Designing a minibinder against a Paenibacillus sigma subunit

A phenylalanine jutting from a target helix lay at the heart of this site, in a hydrophobic strip bordered by arginines and glutamates. The target was an RNA polymerase sigma subunit from Paenibacillus, possibly just one domain of it, and the binder had 89 residues. Structures and effects on binding were all computed, and none was measured.

Target sequence: MLEECLIMMTPEEVIACNYKGIEGSFIHALHEENYFNPSSFKAYVQAITDLTPASEDVALDRTLMEQVFFTYSYILKSIMWHFDMNDRSMIENLPEEQLVEYVDRLEEVVRRFIRGGSAG

Starting binder: SKEIEKLREKLEELAKKDNFEELIDLEEELFELFLEEEEDDEDPNVVKDPEMLDLIDDFIEAQAKMFKKHAKKVKKLRKKKKKKKKKKN

The binder met the target through its second and third helices and the loop between them. Every change was made in the binder, and each mutant was compared with the template, the best design up to that point.

Leu53Phe/Ile60Lys/Ala71Ile reduced predicted binding. Ile60 had rested against target Tyr72, Arg111 and Ile114, whereas lysine turned toward Phe69 and Ser73, keeping only Tyr72 of its old partners. A positive charge probably suited this greasy, arginine-edged patch poorly. Phe53 also loosened its hold on target Ile114, while Ile71 reached target Phe83.

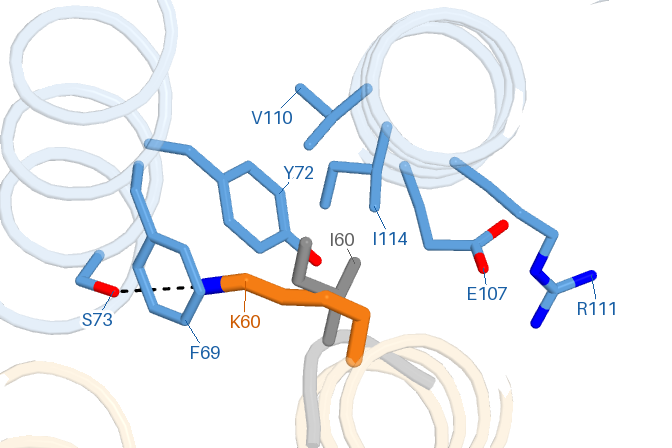
Ile60Lys near target Phe69, Tyr72 and Ser73, with the old side chain gray, the new one orange and target residues blue. Here and below, any dashes link polar atoms that lie close in one sampled model; the description keeps to bonds found in a majority of the models.

Leu35Lys/Ile60Phe/Lys75Ala was predicted to be neutral. Phe60 kept the isoleucine's partners and added target Met65, Phe69 and Val110. Meanwhile Lys35 only grazed target Glu66, and Ala75 gave up a salt bridge to target Glu97, so gains and losses may have cancelled.

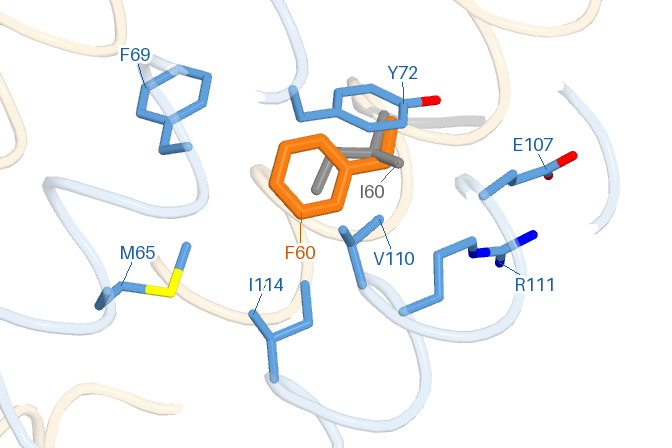
Ile60Phe among target Met65, Phe69, Tyr72, Val110 and Ile114.

Glu27Gln/Asp57Trp/Ile60Phe ranked far lower. Gln27 lost the salt bridge to target Lys77, Trp57 lost the one to target Arg111, and the binder's loop lost a backbone hydrogen bond to target Arg62. Since Phe60 had appeared in a neutral mutant, suspicion fell on the other changes or on crowding between the new rings.

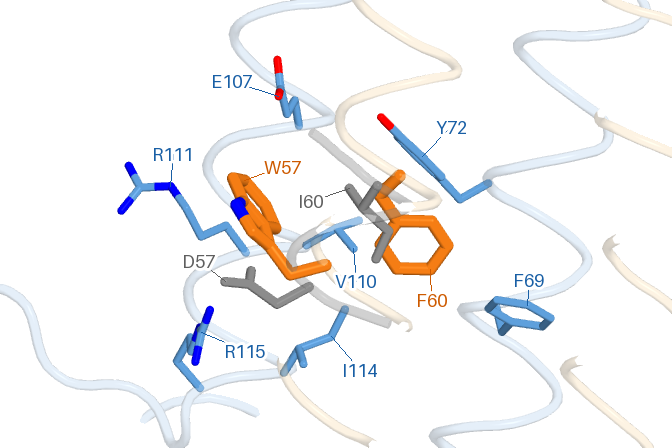
Ile60Phe and Asp57Trp beside target Tyr72, Arg111 and Ile114.

Glu27Ala/Phe31Leu came out ahead in the prediction and became the template. Ala27 exchanged polar contacts with target Ser73 and Lys77 for contact with Phe69, while Leu31 kept the phenylalanine's partners, target Glu66, Phe69 and Phe70. Binder Ile60 now reached Phe69 too. Smaller nonpolar side chains may have let the helices settle around that ring, and the Lys77 salt bridge was evidently dispensable.

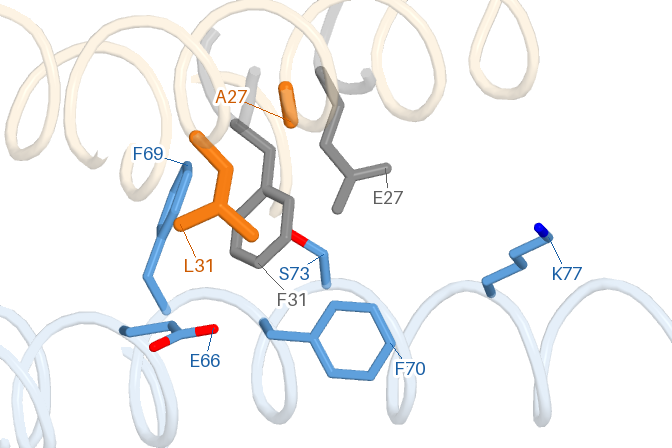
Phe31Leu and Glu27Ala beside target Glu66, Phe69, Phe70, Ser73 and Lys77.

Leu31Asn/Asn45Gln/Asp57Tyr was predicted to be deleterious. Asn31 retained only target Phe70, and Tyr57 replaced salt bridges to target Arg111 and Arg115 with a hydrogen bond and packing. Gln45 preserved the backbone bond to target Arg62, which made the other changes likelier causes.

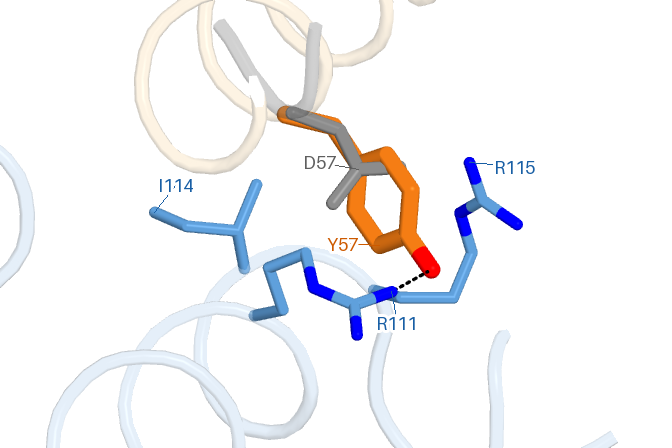
Asp57Tyr facing target Arg111, Ile114 and Arg115.

With Ile24Val/Asp57His/Lys81Arg, predicted binding fell. His57 lay against target Arg111 and Arg115 without pairing charges, binder Glu61 lost its salt bridge to Arg111, and the shorter Val24 left target Ser73. A new salt bridge from Arg81 to target Asp87 apparently could not compensate.

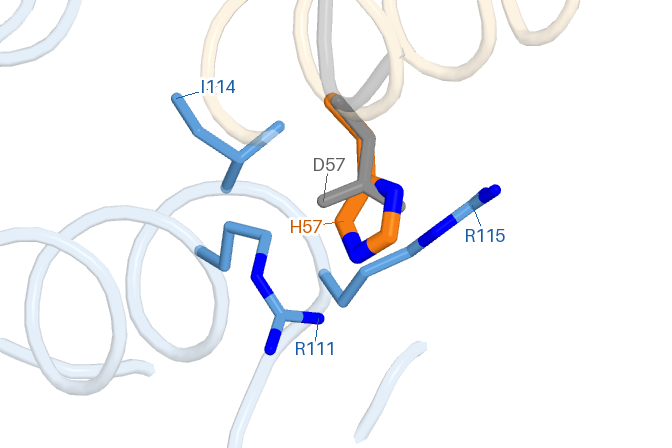
Asp57His next to target Arg111 and Arg115.

Ile24Phe/Ala27Ser/Lys48Tyr left predicted binding unchanged. Phe24 spanned target Ser73 and Lys77, Ser27 stayed against target Phe69, and Tyr48 moved from target Ala59 to Leu60 and Met65. These positions seemed to allow some variety, but the template stayed.

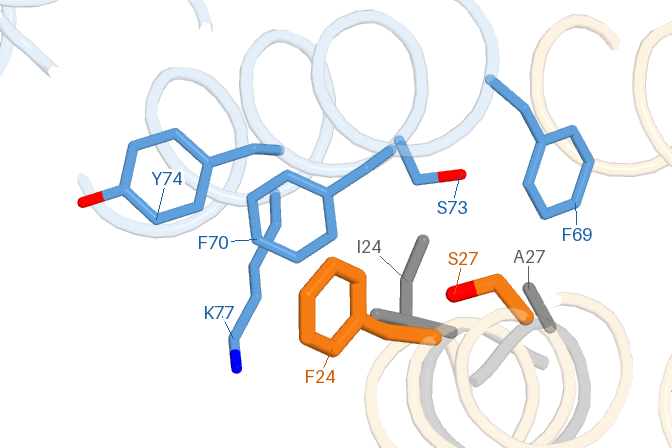
Ile24Phe and Ala27Ser near target Phe69, Ser73 and Lys77.

Glu21His/Asp57Val was predicted to be tolerated, with no gain. His21 replaced a like-charge encounter with target Asp84 by a hydrogen bond and touched target Met80. Val57 gave up its salt bridges but nestled against target Arg111, Ile114 and Arg115. Either compact packing could stand in for charge at 57, or His21 offset the loss.

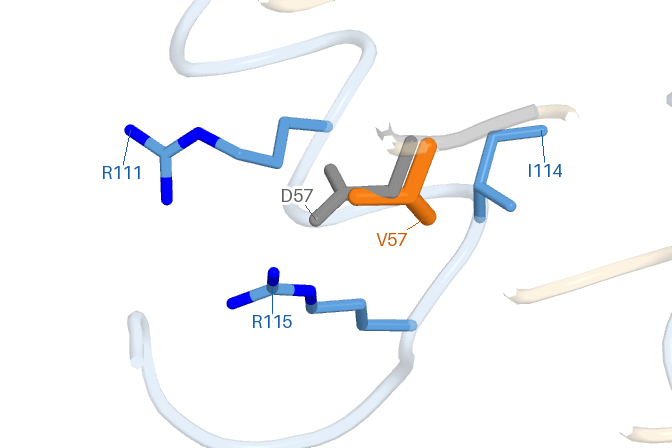
Asp57Val against target Arg111, Ile114 and Arg115.

Lys48Phe/Ala64Arg was predicted to be severely damaging. Ala64 had sat against target Glu107. Arginine formed a salt bridge there but brought its charge close to target Arg111, and the binder lost backbone hydrogen bonds to target Tyr72 and Arg62. The spot was probably too tight for a long side chain, though Phe48 also lost touch with the target.

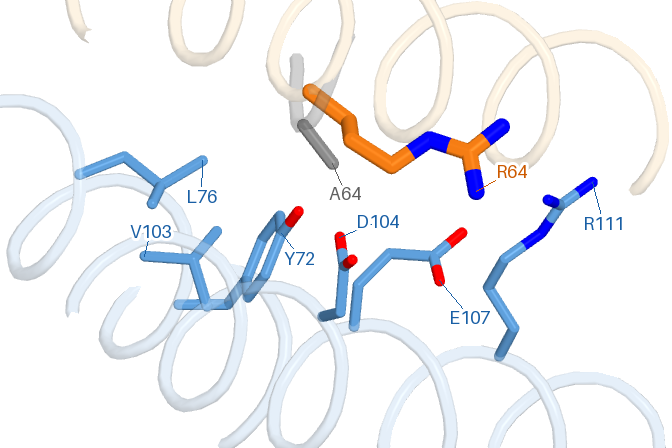
Ala64Arg near target Glu107 and Arg111.

Val46Glu/Val47Asp ranked lower. The valines had lain along target Ala59, Leu60 and Arg62, with Val47 bonded backbone to backbone with Leu60. Glu46 made no lasting contact, Asp47 only brushed Arg62, and the backbone bond of binder Asn45 vanished too. Despite the nearby arginine, nonpolar side chains seemed better at seating this loop.

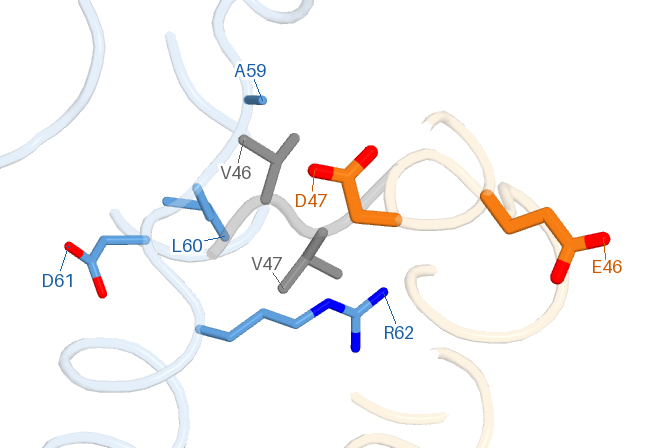
Val47Asp and Val46Glu beside target Ala59, Leu60, Asp61 and Arg62.

Val46Met/Asp57Asn/Glu61Asp came out behind in the prediction. Asn57 could not form salt bridges, and the shorter Asp61 lost target Arg111 and sat near the like charge of target Glu107. Both acidic links to Arg111 thus went at once, a plausible cause, although Met46 also made only faint contact.

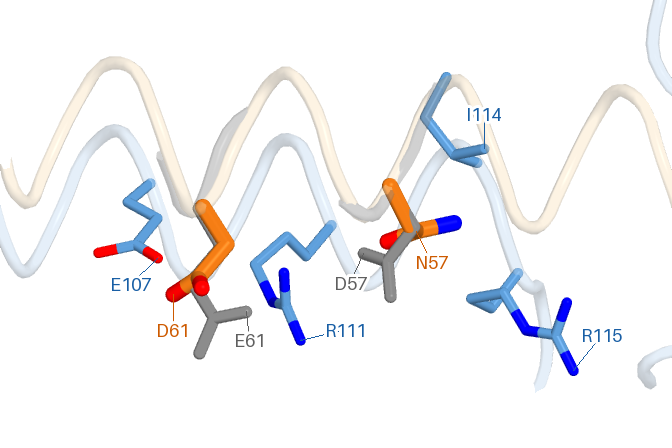
Asp57Asn and Glu61Asp near target Glu107, Arg111 and Arg115.

Predicted binding was reduced by Phe34Lys/Glu61Ser. Phe34 had covered target Arg62, Met65 and Glu66, but lysine scarcely reached Arg62, whose charge it shared. Ser61 was too short to engage target Arg111 well. Either loss could have accounted for the drop.

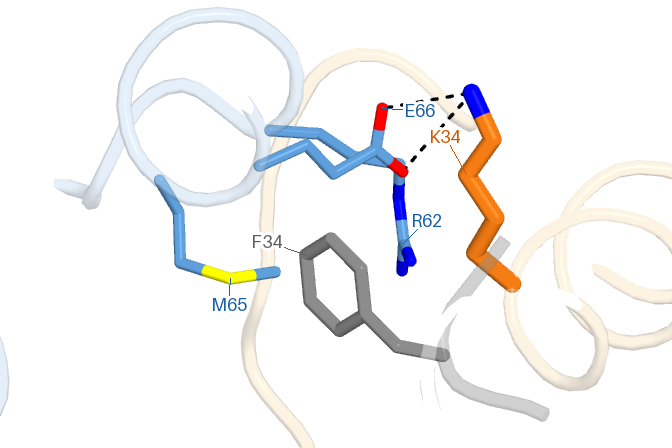
Phe34Lys facing target Arg62, Met65 and Glu66.

Ala64Val/Phe67Ser was predicted to be damaging. Phe67 had filled a hydrophobic pocket formed by target Leu76, Ile79, Met80, Leu99 and Val103, of which serine touched only Met80. Val64 picked up Val103, but the emptied pocket probably mattered more.

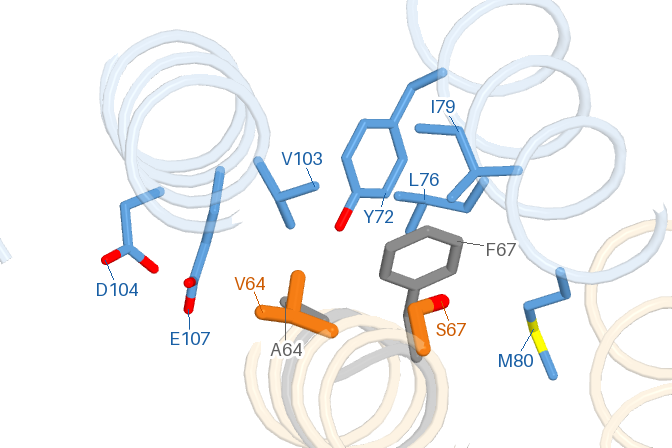
Phe67Ser and Ala64Val near target Leu76, Ile79, Met80, Val103 and Glu107.

Leu35Lys/Glu38Ala/His70Met improved predicted binding and was carried forward. Lys35 now formed a salt bridge with target Glu66. Ala38 fitted against target Arg62, which the glutamate had only skimmed, and binder Asp41 paired with that arginine. Met70 kept target Met80 but dropped a hydrogen bond to Asp84. Better charge pairing around Arg62 and Glu66 was a plausible explanation.

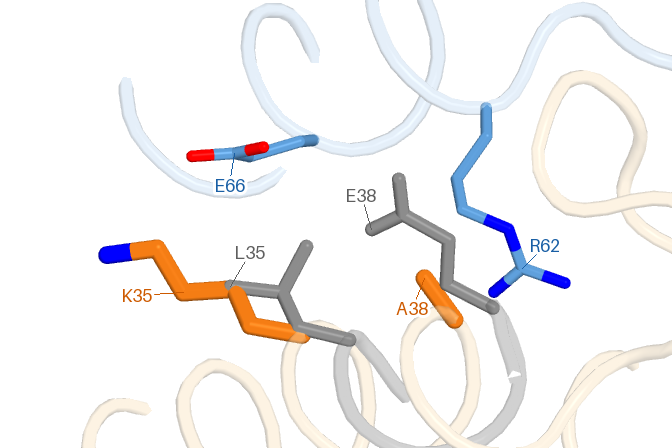
Leu35Lys and Glu38Ala beside target Arg62 and Glu66.

Phe20Leu/Lys68Met ranked level with the template. Leu20 kept target Met80 and lost Leu76, which binder Ile24 took over. Met68 traded a salt bridge to target Asp104 for packing against Val100, Val103 and Asp104, apparently a fair exchange.

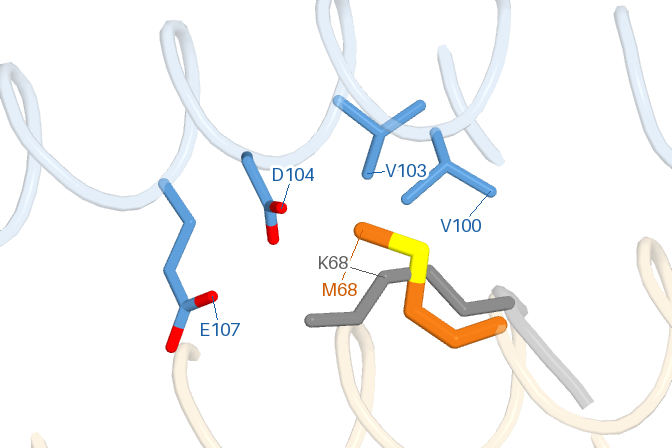
Lys68Met near target Val100, Val103 and Asp104.

For Glu61Trp/Met70His, the prediction was neutral and the template stayed. Trp61 lost the salt bridge but still lay against target Arg111, as aromatic rings often do with arginine. His70 regained the hydrogen bond to target Asp84. This reversion hinted that Met70 had contributed little to the earlier gain, although Trp61 could have masked an effect.

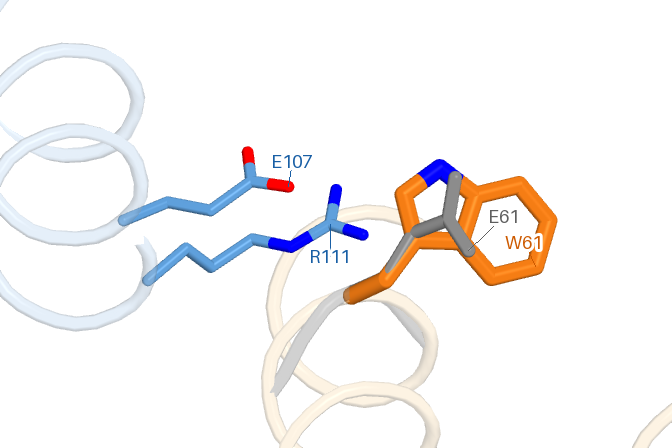
Glu61Trp next to target Glu107 and Arg111.

Asn45Thr/Ile60Val was predicted to be beneficial and became the template. Thr45 kept the backbone bond to target Arg62, and Val60 kept all the isoleucine's partners, including target Phe69, Tyr72 and Val110. Binder Asp57 newly touched target Ile114, but the contacts changed too little to explain the gain.

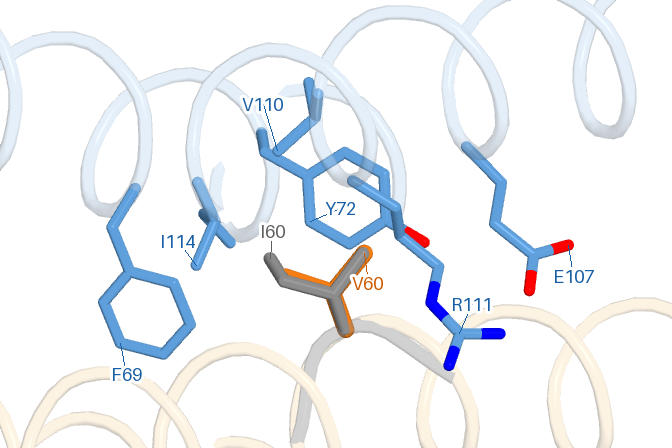
Ile60Val among target Phe69, Tyr72, Glu107, Val110 and Arg111.

Ile24Leu/Leu31His ranked lower. Leu24 shifted from target Ser73 toward Met80. His31 kept target Glu66 and Phe70 and added a hydrogen bond to Glu66. The contacts showed no obvious loss, but burying a polar group beside Phe70 may have been costly, as with Asn31.

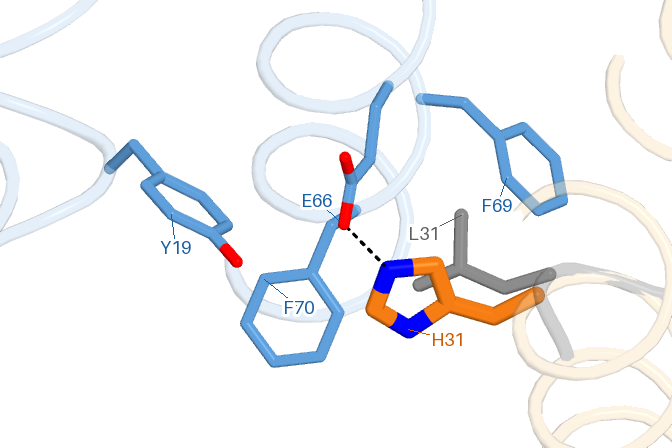
Leu31His near target Glu66, Phe69 and Phe70.

The best design overall carried Glu27Ala/Phe31Leu/Leu35Lys/Glu38Ala/Asn45Thr/Ile60Val/His70Met. It ranked far higher than the start, with a confidently predicted interface.

Final binder: SKEIEKLREKLEELAKKDNFEELIDLAEELLELFKEEAEDDEDPTVVKDPEMLDLIDDFVEAQAKMFKKMAKKVKKLRKKKKKKKKKKN

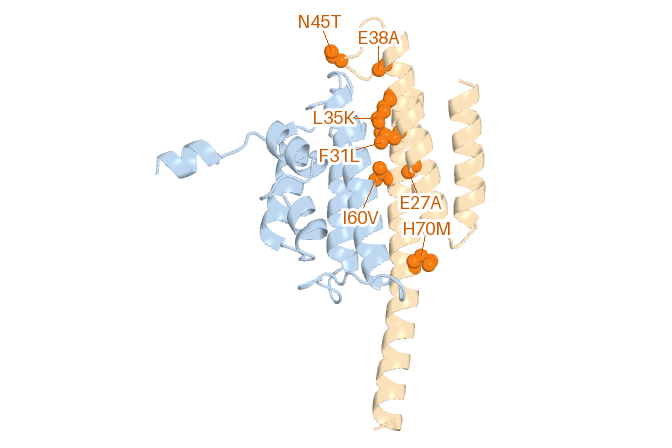
The whole final complex, with the target pale blue, the binder pale orange and side chains that differ from the start as orange spheres.

Because changes always came in groups, the lessons for single positions remained inferences. The predictions favored a nonpolar core on the binder: a small residue at 27 against target Phe69, leucine at 31 by Phe70, Phe34 over Met65, valine at 60 by Tyr72, alanine at 64 against Glu107, and Phe67 in the pocket between Leu76 and Val103. They also favored valines at binder positions 46 and 47, with the loop's backbone bonded to target Leu60 and Arg62.

At the rim, the predictions favored binder Lys35 opposite target Glu66, Ala38 and Asp41 by Arg62, and Asp57 and Glu61 facing the Arg111 and Arg115 patch, although valine at 57 and tryptophan at 61 appeared in neutral mutants. They argued against polar residues at binder positions 31 and 67, lysine at 34 or 60, acids at 46 and 47, rings at 57, short side chains at 61 and bulk at 64.